The binder covers a mostly helical face of a MarR-family DNA-binding transcriptional regulator from Oxalobacteraceae. On this face an exposed methionine and a short loop lie between a stretch of mixed charges and a group of arginines. Every structure and outcome here is computed, and none has been measured.

Target sequence: MSNPPPLFTLDTYQIEESIGYLLARSRAMLVKSSDESLMQYGITHAQGAILLMLSTGKYSTAADLARETYTDAASTKRMIDRLVARDLIKREPCANDRRLMKLHLTASGVELSKLVPQAFCGVLNKHFSAFSAEEIGFLKSMLRRLLASNAPPEKTH

Starting binder, an 89-residue minibinder: DDDDDSDDFFRDLRRRLRAILRRIRRTAREHPGNPAALANEYEDIMIDLHELYLRLSQHVKRFPENAERAASFYRDFKRLYDLAYELLQ

Backbone model:
């Protein structure tokens, strides 16, 4: 009799209290608020994340962005195409591999990338206003542990 | 002359917002129970809505006299935004 009892059982399962439901509803709420906060800039929250990632200097290709966001390649390319059409991103061939297109923020893209963190912080502060710093730290640590235990182990460098 | 240009702008905007409404309704009907397809269409629709919203905002900055006329369109954007968001539910 060495098996611990399961944490999740048929006797206790309630859809509205399930972790999957709570995560899905929480994500949807944050997506909605983030899109609303960026509406004045004409970009979505997903496009804003792309601008931020490019601004770090750590990411420079569509493949990098898709891998880091767990987003399929076609959807990522379409978002980038729209940002290029808006003159927020530009594509340049890599000097060492002309088949590889590197992505750079334009001057307008840099300016907008500076505004995106303010919008996202505003959304988070609004929705987590009743939480303490310790509670947020605990929430982050639990989510990171969940992702690390079950996500693909490969990460971009 | 300027009135004609504004009428063209708002008529085109109305046409585009009506097309987005039809796309939202079609998307909900064509992809029931397919969360990945619904999420992809949601993002495409939201990109279009945000770009049109920016275009309206820029028009009102250039032509402040159209601010009252724009008010009904801002309400339409809110309604369409809420309808598109329901695709994620």
């Amino acid at each position: 009799m060495s098996n611990p009892p399961p944490l999740f059982t048929l006797d206790t399962y309630q859809i509205e209290e399930s972790i999957g439901y709570l995560l899905a509803r929480s994500r949807a709420m944050l997506v909605k608020s983030s899109d609303e906060s960026l509406m004045q800039y004409g970009i979505t929250h997903a496009q804003g994340a792309i601008l931020l990632m490019l601004s770090t200097g750590k990411y420079s290709t569509a493949a990098d962005l898709a891998r880091e966001t767990y987003t399929d390649a076609a959807s990522t390319k379409r978002m980038i195409d729209r940002l290029v059409a808006r003159d927020l991103i530009k594509r340049e061939p890599c000097a060492n591999d002309r088949r590889l297109m590197k992505l750079h923020l334009t001057a307008s893209g840099v300016e907008l990338s500076k505004l995106v963190p303010q919008a996202f912080c505003g959304v988070l502060n609004k929705h987590f206003s009743a939480f303490s710093a310790e509670e947020i730290g605990f929430l982050k640590s639990m989510l990171r542990r969940l992702l690390a235990s079950n996500a693909p182990p490969e990460k971009t460098h | 002359d300027d009135d004609d240009d504004s009428d063209d702008f708002f008529r085109d905007l109305r046409r585009r917002l009506r097309a987005i409404l039809r796309r939202i309704r079609r998307t909900a009907r064509e992809h029931p129970g397919n969360p990945a397809a619904l999420a992809n269409e949601y993002e495409d629709i939201m990109i279009d809505l945000h770009e049109l919203y920016l275009r309206l905002s820029q028009h009102v900055k250039r032509f402040p006299e159209n601010a009252e006329r724009a008010a009904s369109f801002y309400r339409d954007f809110k309604r369409l935004y809420d309808l598109a968001y329901e695709l994620l539910q």

The binder's second helix runs from target D35 and M39, across the G42–T44 loop, to R78 and R82. Its third helix lies along target A28 to M39. Each candidate is made from the best design so far, the incumbent, and compared with it. Edits always name binder residues.

We begin with I47Y, in the second helix, where the isoleucine nestles against target Q47, M79 and R82. Should the binder carry I47Y, its predicted affinity falls sharply. The model cannot place this candidate reliably, so there are no new contacts to read. A long phenol ring probably does not fit a site that suits a compact aliphatic group.

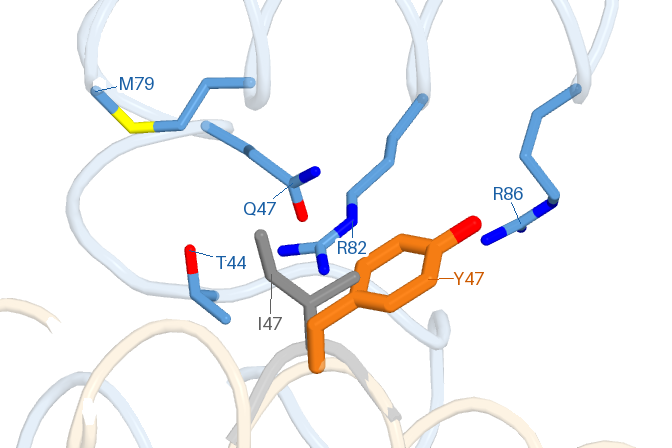
I47Y is shown near target Q47, M79 and R82, with the old side chain gray, the new one orange and target residues blue. Only one of the repeated predictions is pictured each time, with dashes for its possible hydrogen bonds; the description keeps to bonds found in a majority of the models.

H50I replaces a second-helix histidine that touches target D35, M39 and G42–T44 and hydrogen-bonds to the backbone of target I43. The computed call on binding is strongly unfavorable. Isoleucine keeps most of those neighbors but loses D35 and the hydrogen bond, and binder Y85 loses its bond to the target A28 backbone. A side chain that branches so near the helix may sit awkwardly against the loop.

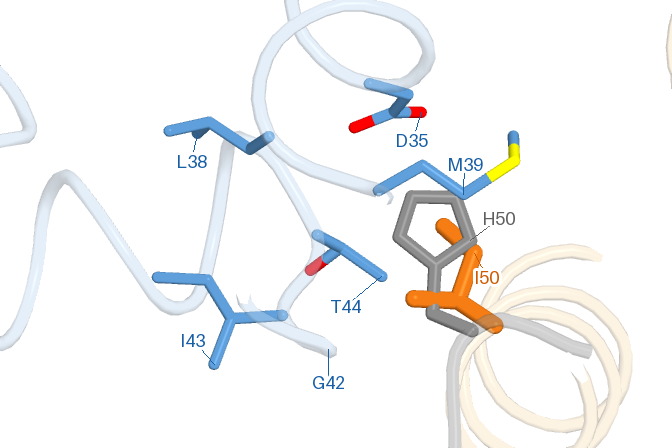
H50I is shown beside target D35, M39 and G42–T44.

Next comes I47L + E51Q + Y81E. Besides I47, this alters E51, which forms a salt bridge with target R82, and third-helix Y81, which lies across target K32, D35, E36 and M39 and bonds to the K32 backbone. Honestly, the mutant looks like a large step backward in the prediction. No dependable complex emerges. Losing a salt bridge and putting a carboxylate near acidic target residues could both hurt, but the edits cannot be judged separately.

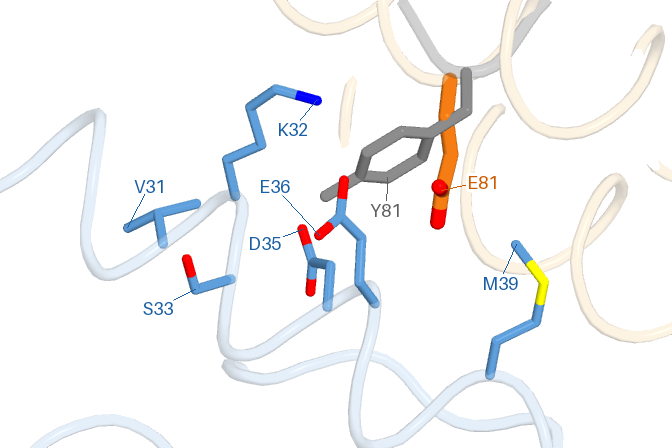
Y81E is shown near target K32, D35, E36 and M39.

N40S shortens a second-helix asparagine that only grazes target D72 and S75. Looking at this edit, the predicted binding verdict is neutral. Serine hydrogen-bonds to target R78, but an exposed bond at the rim may gain little over bonding to water. The starting design remains the incumbent.

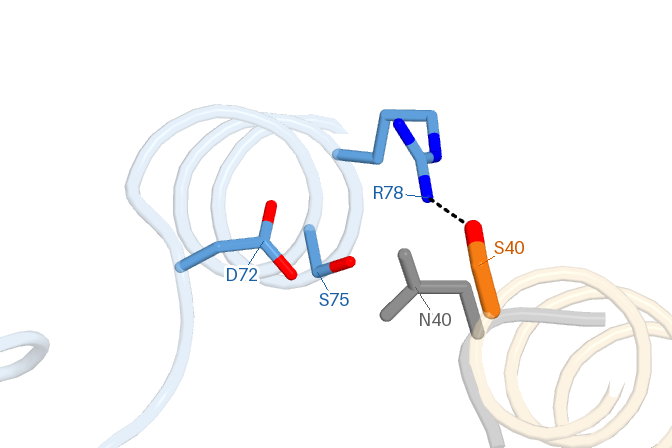
N40S is shown with target D72, S75 and R78.

Y81N + A84I + Y85H reworks the third helix. Y81 spans the target's K32–M39 stretch, A84 has no lasting contact, and Y85 rests against target A28 and K32, bonding to the A28 backbone. Per the model, binding moves upward, and this candidate becomes the incumbent. N81 touches only target M39, and I84 still makes no regular contact. H85 lies against target V31, K32 and D35 and hydrogen-bonds to D35, while binder K78 gains a salt bridge to target E36. Smaller polar residues may suit this charged stretch better than tyrosines, though the gain belongs to the edits as a set.

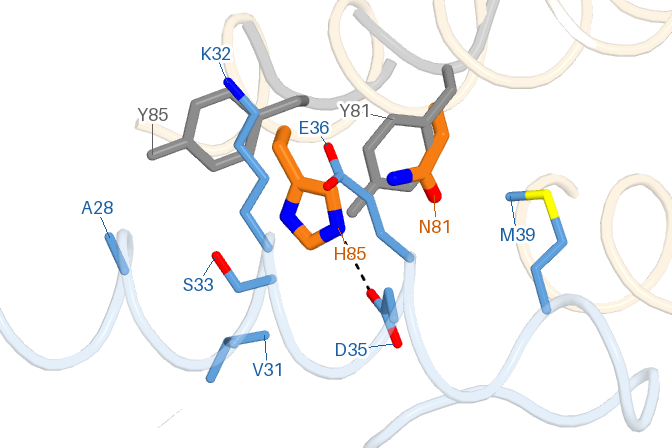
Y81N and Y85H are shown along target V31, K32, D35, E36 and M39.

N40S now appears on the new incumbent, where the asparagine leans against target R78. The variant shows essentially unchanged predicted binding. Serine again hydrogen-bonds to R78, apparently an even trade, and the edit is left behind.

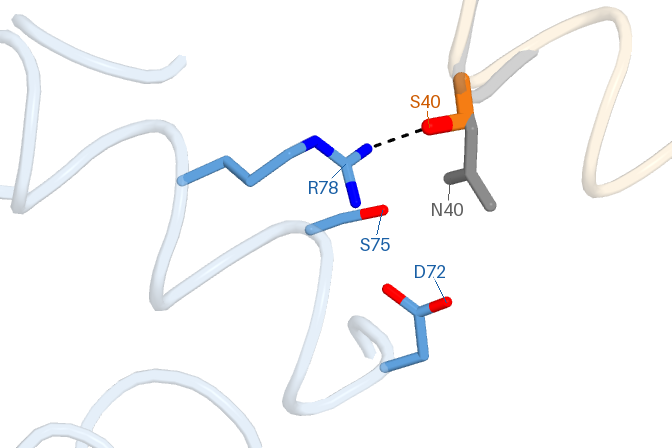
N40S is shown near target R78, with D72 and S75 alongside.

In M46W + E51R + Q89L, second-helix M46 starts out against target T44, E51 pairs with target R82, and terminal Q89 touches target A28. Should the binder carry these edits, its expected affinity drops steeply. The model finds no trustworthy arrangement. Arginine facing R82 would turn attraction into repulsion, and tryptophan may crowd the loop, but neither is tested alone.

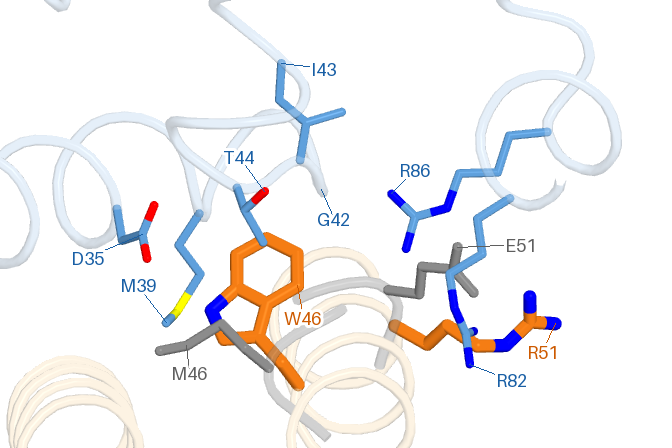
M46W and E51R are shown near target D35, T44 and R82.

D48F + L54I + N81S changes an aspartate salt-bridged to target R82, a leucine against target Y41 and G42, and the asparagine on target M39. The modelled call is heavily unfavorable. F48 finds no stable partner, I54 keeps the leucine's neighbors, and S81 scarcely reaches M39. The lost salt bridge is a plausible cause, although the other edits may share the blame.

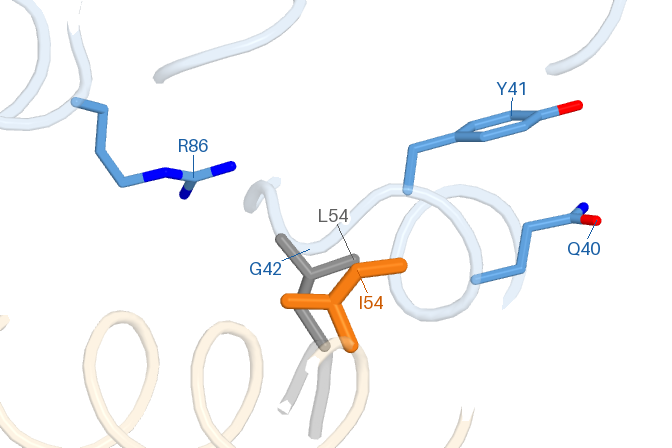
L54I is shown beside target Q40, Y41 and G42.

H50A trims the histidine that contacts target D35, M39 and G42–T44 and bonds to the I43 backbone. Honestly, this mutant looks like an improvement in predicted binding, and it takes over as incumbent. Alanine still touches target M39, G42 and I43. Binder L49 and F77 now reach M39 too, and binder E43 hydrogen-bonds to target T44. A small, helix-friendly residue seems to let the neighbors close in, which the bulkier isoleucine presumably could not. It also suggests that the histidine's hydrogen bond is dispensable, so its loss alone is a poor explanation for H50I.

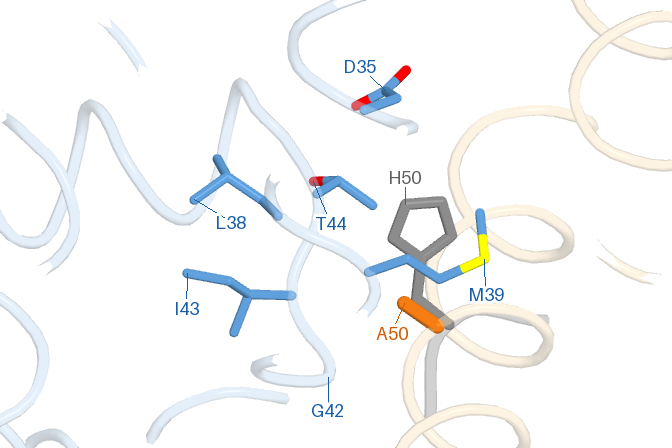
H50A is shown against target M39, G42 and I43.

E30K reverses a charge in the first helix, at a position with no persistent target contact. Looking at E30K, the computed verdict is neutral. Lysine makes no contact either, and is probably too distant to matter. The incumbent keeps E30.

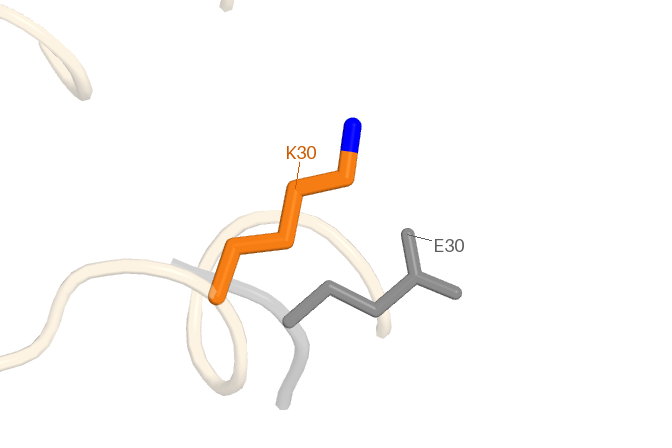
E30K is shown with no target residue close enough to draw.

N81Y restores the original tyrosine in place of the asparagine touching target M39. Per the model, binding moves downward, and N81 stays. Tyrosine spreads over target K32, D35, E36 and M39 and bonds to the K32 and E36 backbones, but binder A50 and F77 lose touch with M39. The ring may prop the helices away from the methionine, so a residue can gain contacts while the interface as a whole suffers.

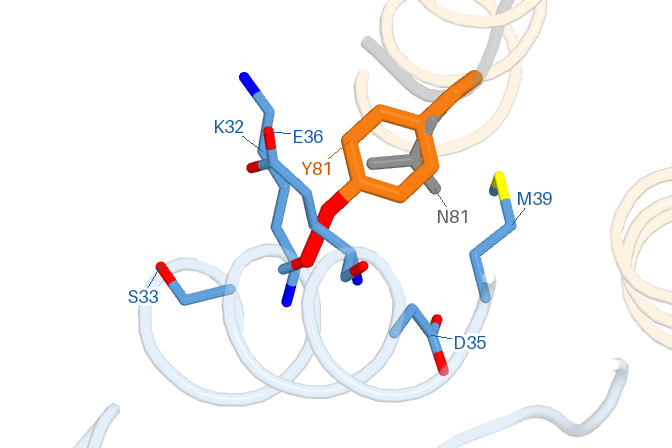
N81Y is shown across target K32, D35, E36 and M39.

M46Q puts an amide where methionine now rests against target D35. The variant shows about the same predicted binding and is not carried forward. Glutamine hydrogen-bonds to D35, while binder E43 shifts its bond from target T44 to S75. Flexible side chains of similar size appear interchangeable here.

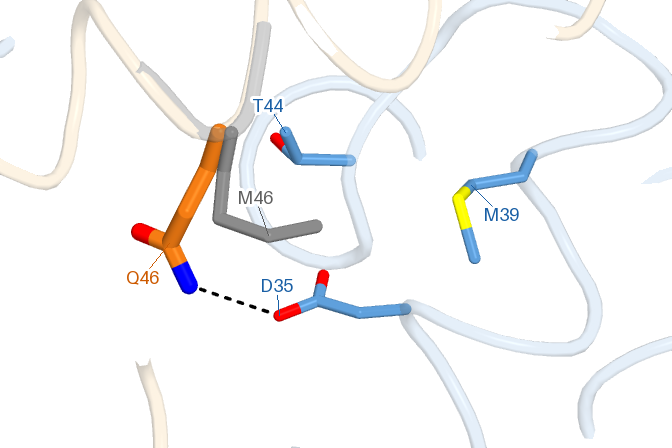
M46Q is shown near target D35, M39 and T44.

E43F + M46L + D48I makes the second helix more hydrophobic. E43 bonds to target T44 and touches M79, M46 meets target D35, and D48 pairs with target R82. Should the binder carry this set, its predicted affinity falls a long way. No credible binding mode results. The new side chains cannot replace the hydrogen bond or the salt bridge, which may explain the combined loss.

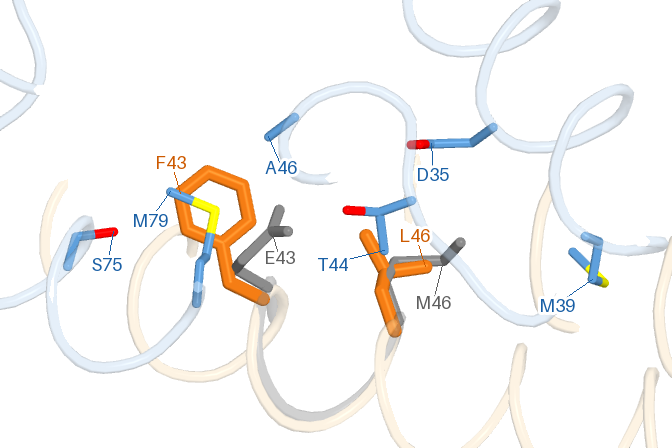
E43F and M46L are shown near target D35, T44 and M79, with the variant laid onto the earlier design's pose.

Q89M alters the binder's last residue, which in this incumbent hydrogen-bonds to target R25. The computed call on binding is neutral, and glutamine stays. Methionine lies against target R25 and A28 instead. A chain end is often mobile, so either contact may count for little.

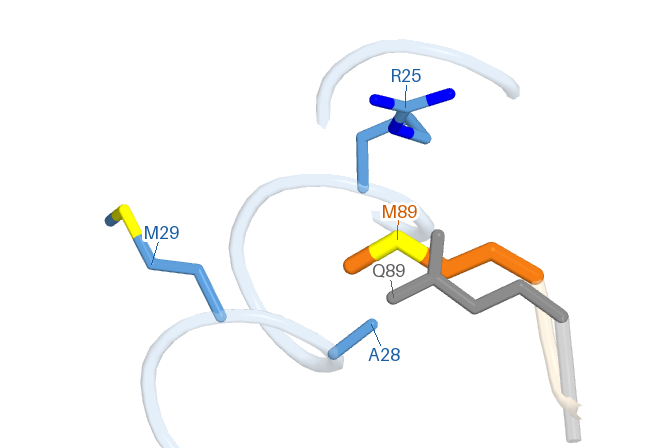
Q89M is shown beside target R25 and A28.

With N40A + I47R + Y53L, the outgoing residues are N40, which brushes target D72, S75 and R78; I47, seated among target T44, Q47, M79 and R82; and Y53, against target M39 and Q40. Honestly, the modelled mutant looks like a major step backward. Its placement is too uncertain to yield contacts. A positive charge in a partly nonpolar site beside target arginines is one suspect, and reduced cover for M39 is another.

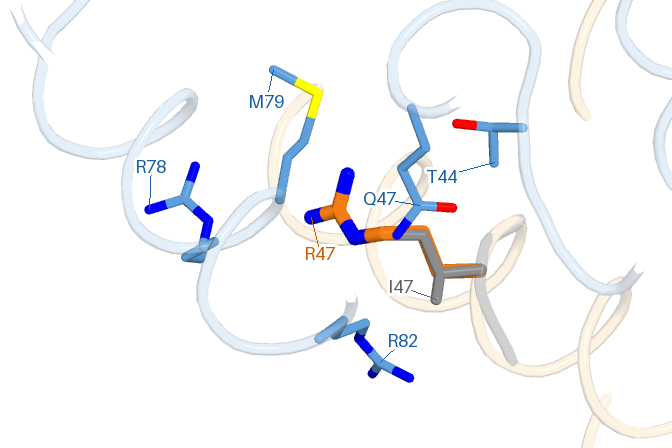
I47R is shown among target T44, Q47, R78, M79 and R82.

D48M changes only the aspartate paired with target R82. Looking at this edit, the predicted verdict is unfavorable. Methionine forms no lasting contact, and binder F77 slips off target M39. This is the cleanest evidence that the salt bridge contributes, and it fits the earlier losses involving D48F and D48I.

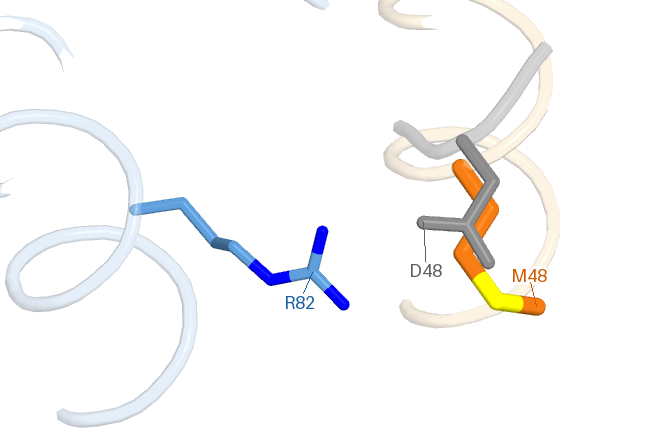
D48M is shown with target R82.

N81D swaps the amide touching target M39 for a carboxylate of nearly the same shape. Per the model, binding moves far downward. Aspartate still touches M39 but sits close to target E36, and binder K78 ends up near target K32. With shape almost constant, repulsion between like charges is the likely reason, and it may also have hurt the candidate containing Y81E.

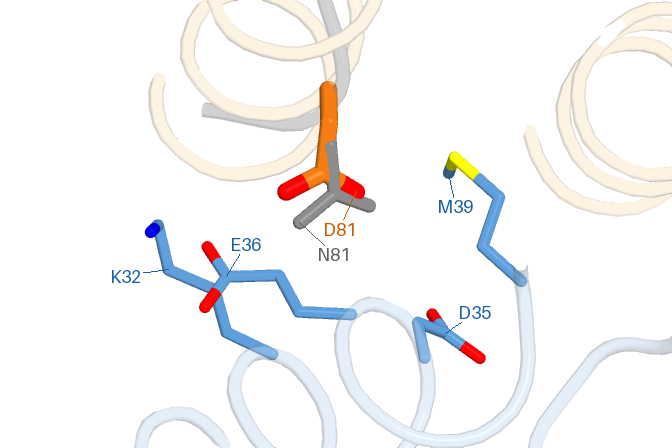
N81D is shown near target K32, D35, E36 and M39.

N40Q + D48Q + F77W edits the asparagine skimming target D72, S75 and R78, the aspartate bridging to target R82, and the third-helix phenylalanine on target M39. The variant shows much poorer predicted binding. The model settles on no reliable complex. Neutralizing D48 fits the pattern at that position, and tryptophan may overfill the space by M39, but their shares are unknown.

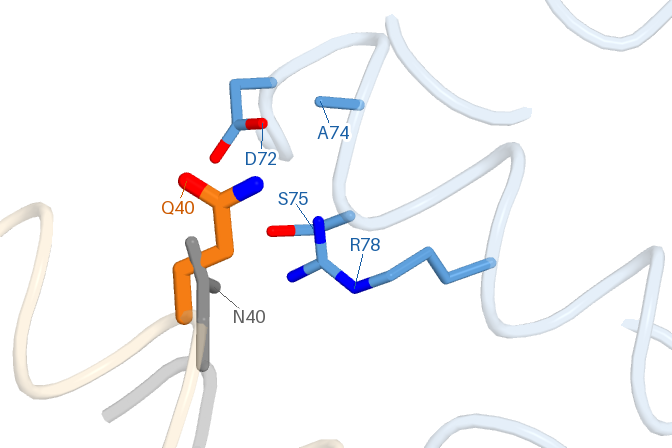
N40Q is shown near target D72, S75 and R78.

The best design overall carries H50A + Y81N + A84I + Y85H. It is predicted to bind better than the start, and its interface is modelled with confidence.

Final sequence: DDDDDSDDFFRDLRRRLRAILRRIRRTAREHPGNPAALANEYEDIMIDLAELYLRLSQHVKRFPENAERAASFYRDFKRLNDLIHELLQ

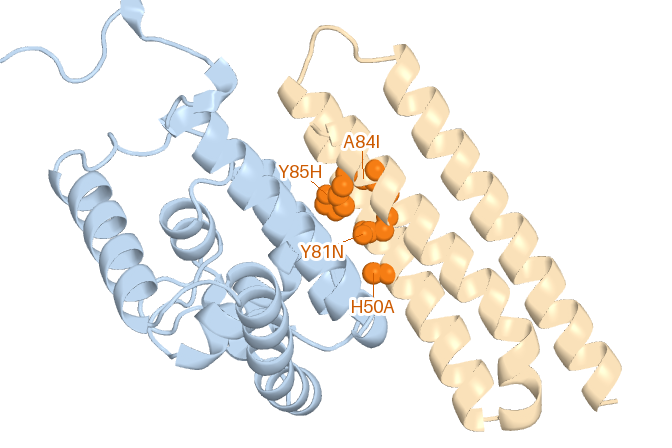
The final complex is shown with the target pale blue, the binder pale orange and the side chains that differ from the start as orange spheres.

The predictions favor a binder that closes around target M39 and the neighboring loop. A small residue at binder position 50 appears to let L49 and F77 join Y53 and N81 on the methionine, while L54 covers target Y41 and G42. Toward the arginines, they favor keeping a compact hydrophobe, I47, against target M79, with acids around it: D44 for target R78, D48 and E51 for target R82, and E43 for target T44. Of those acids, only D48 is tested alone.

Along the target's K32–E36 stretch, the predictions favor a modest, neutral amide at binder position 81, accompanied by H85 bonding to target D35 and D82 pairing with target K32. Binder positions 30, 40, 46 and 89 tolerate the single edits tried, without predicted gain. The things to avoid are tyrosine at 47, branched bulk at 50, a large ring or a negative charge at 81, and loss of the acid at 48.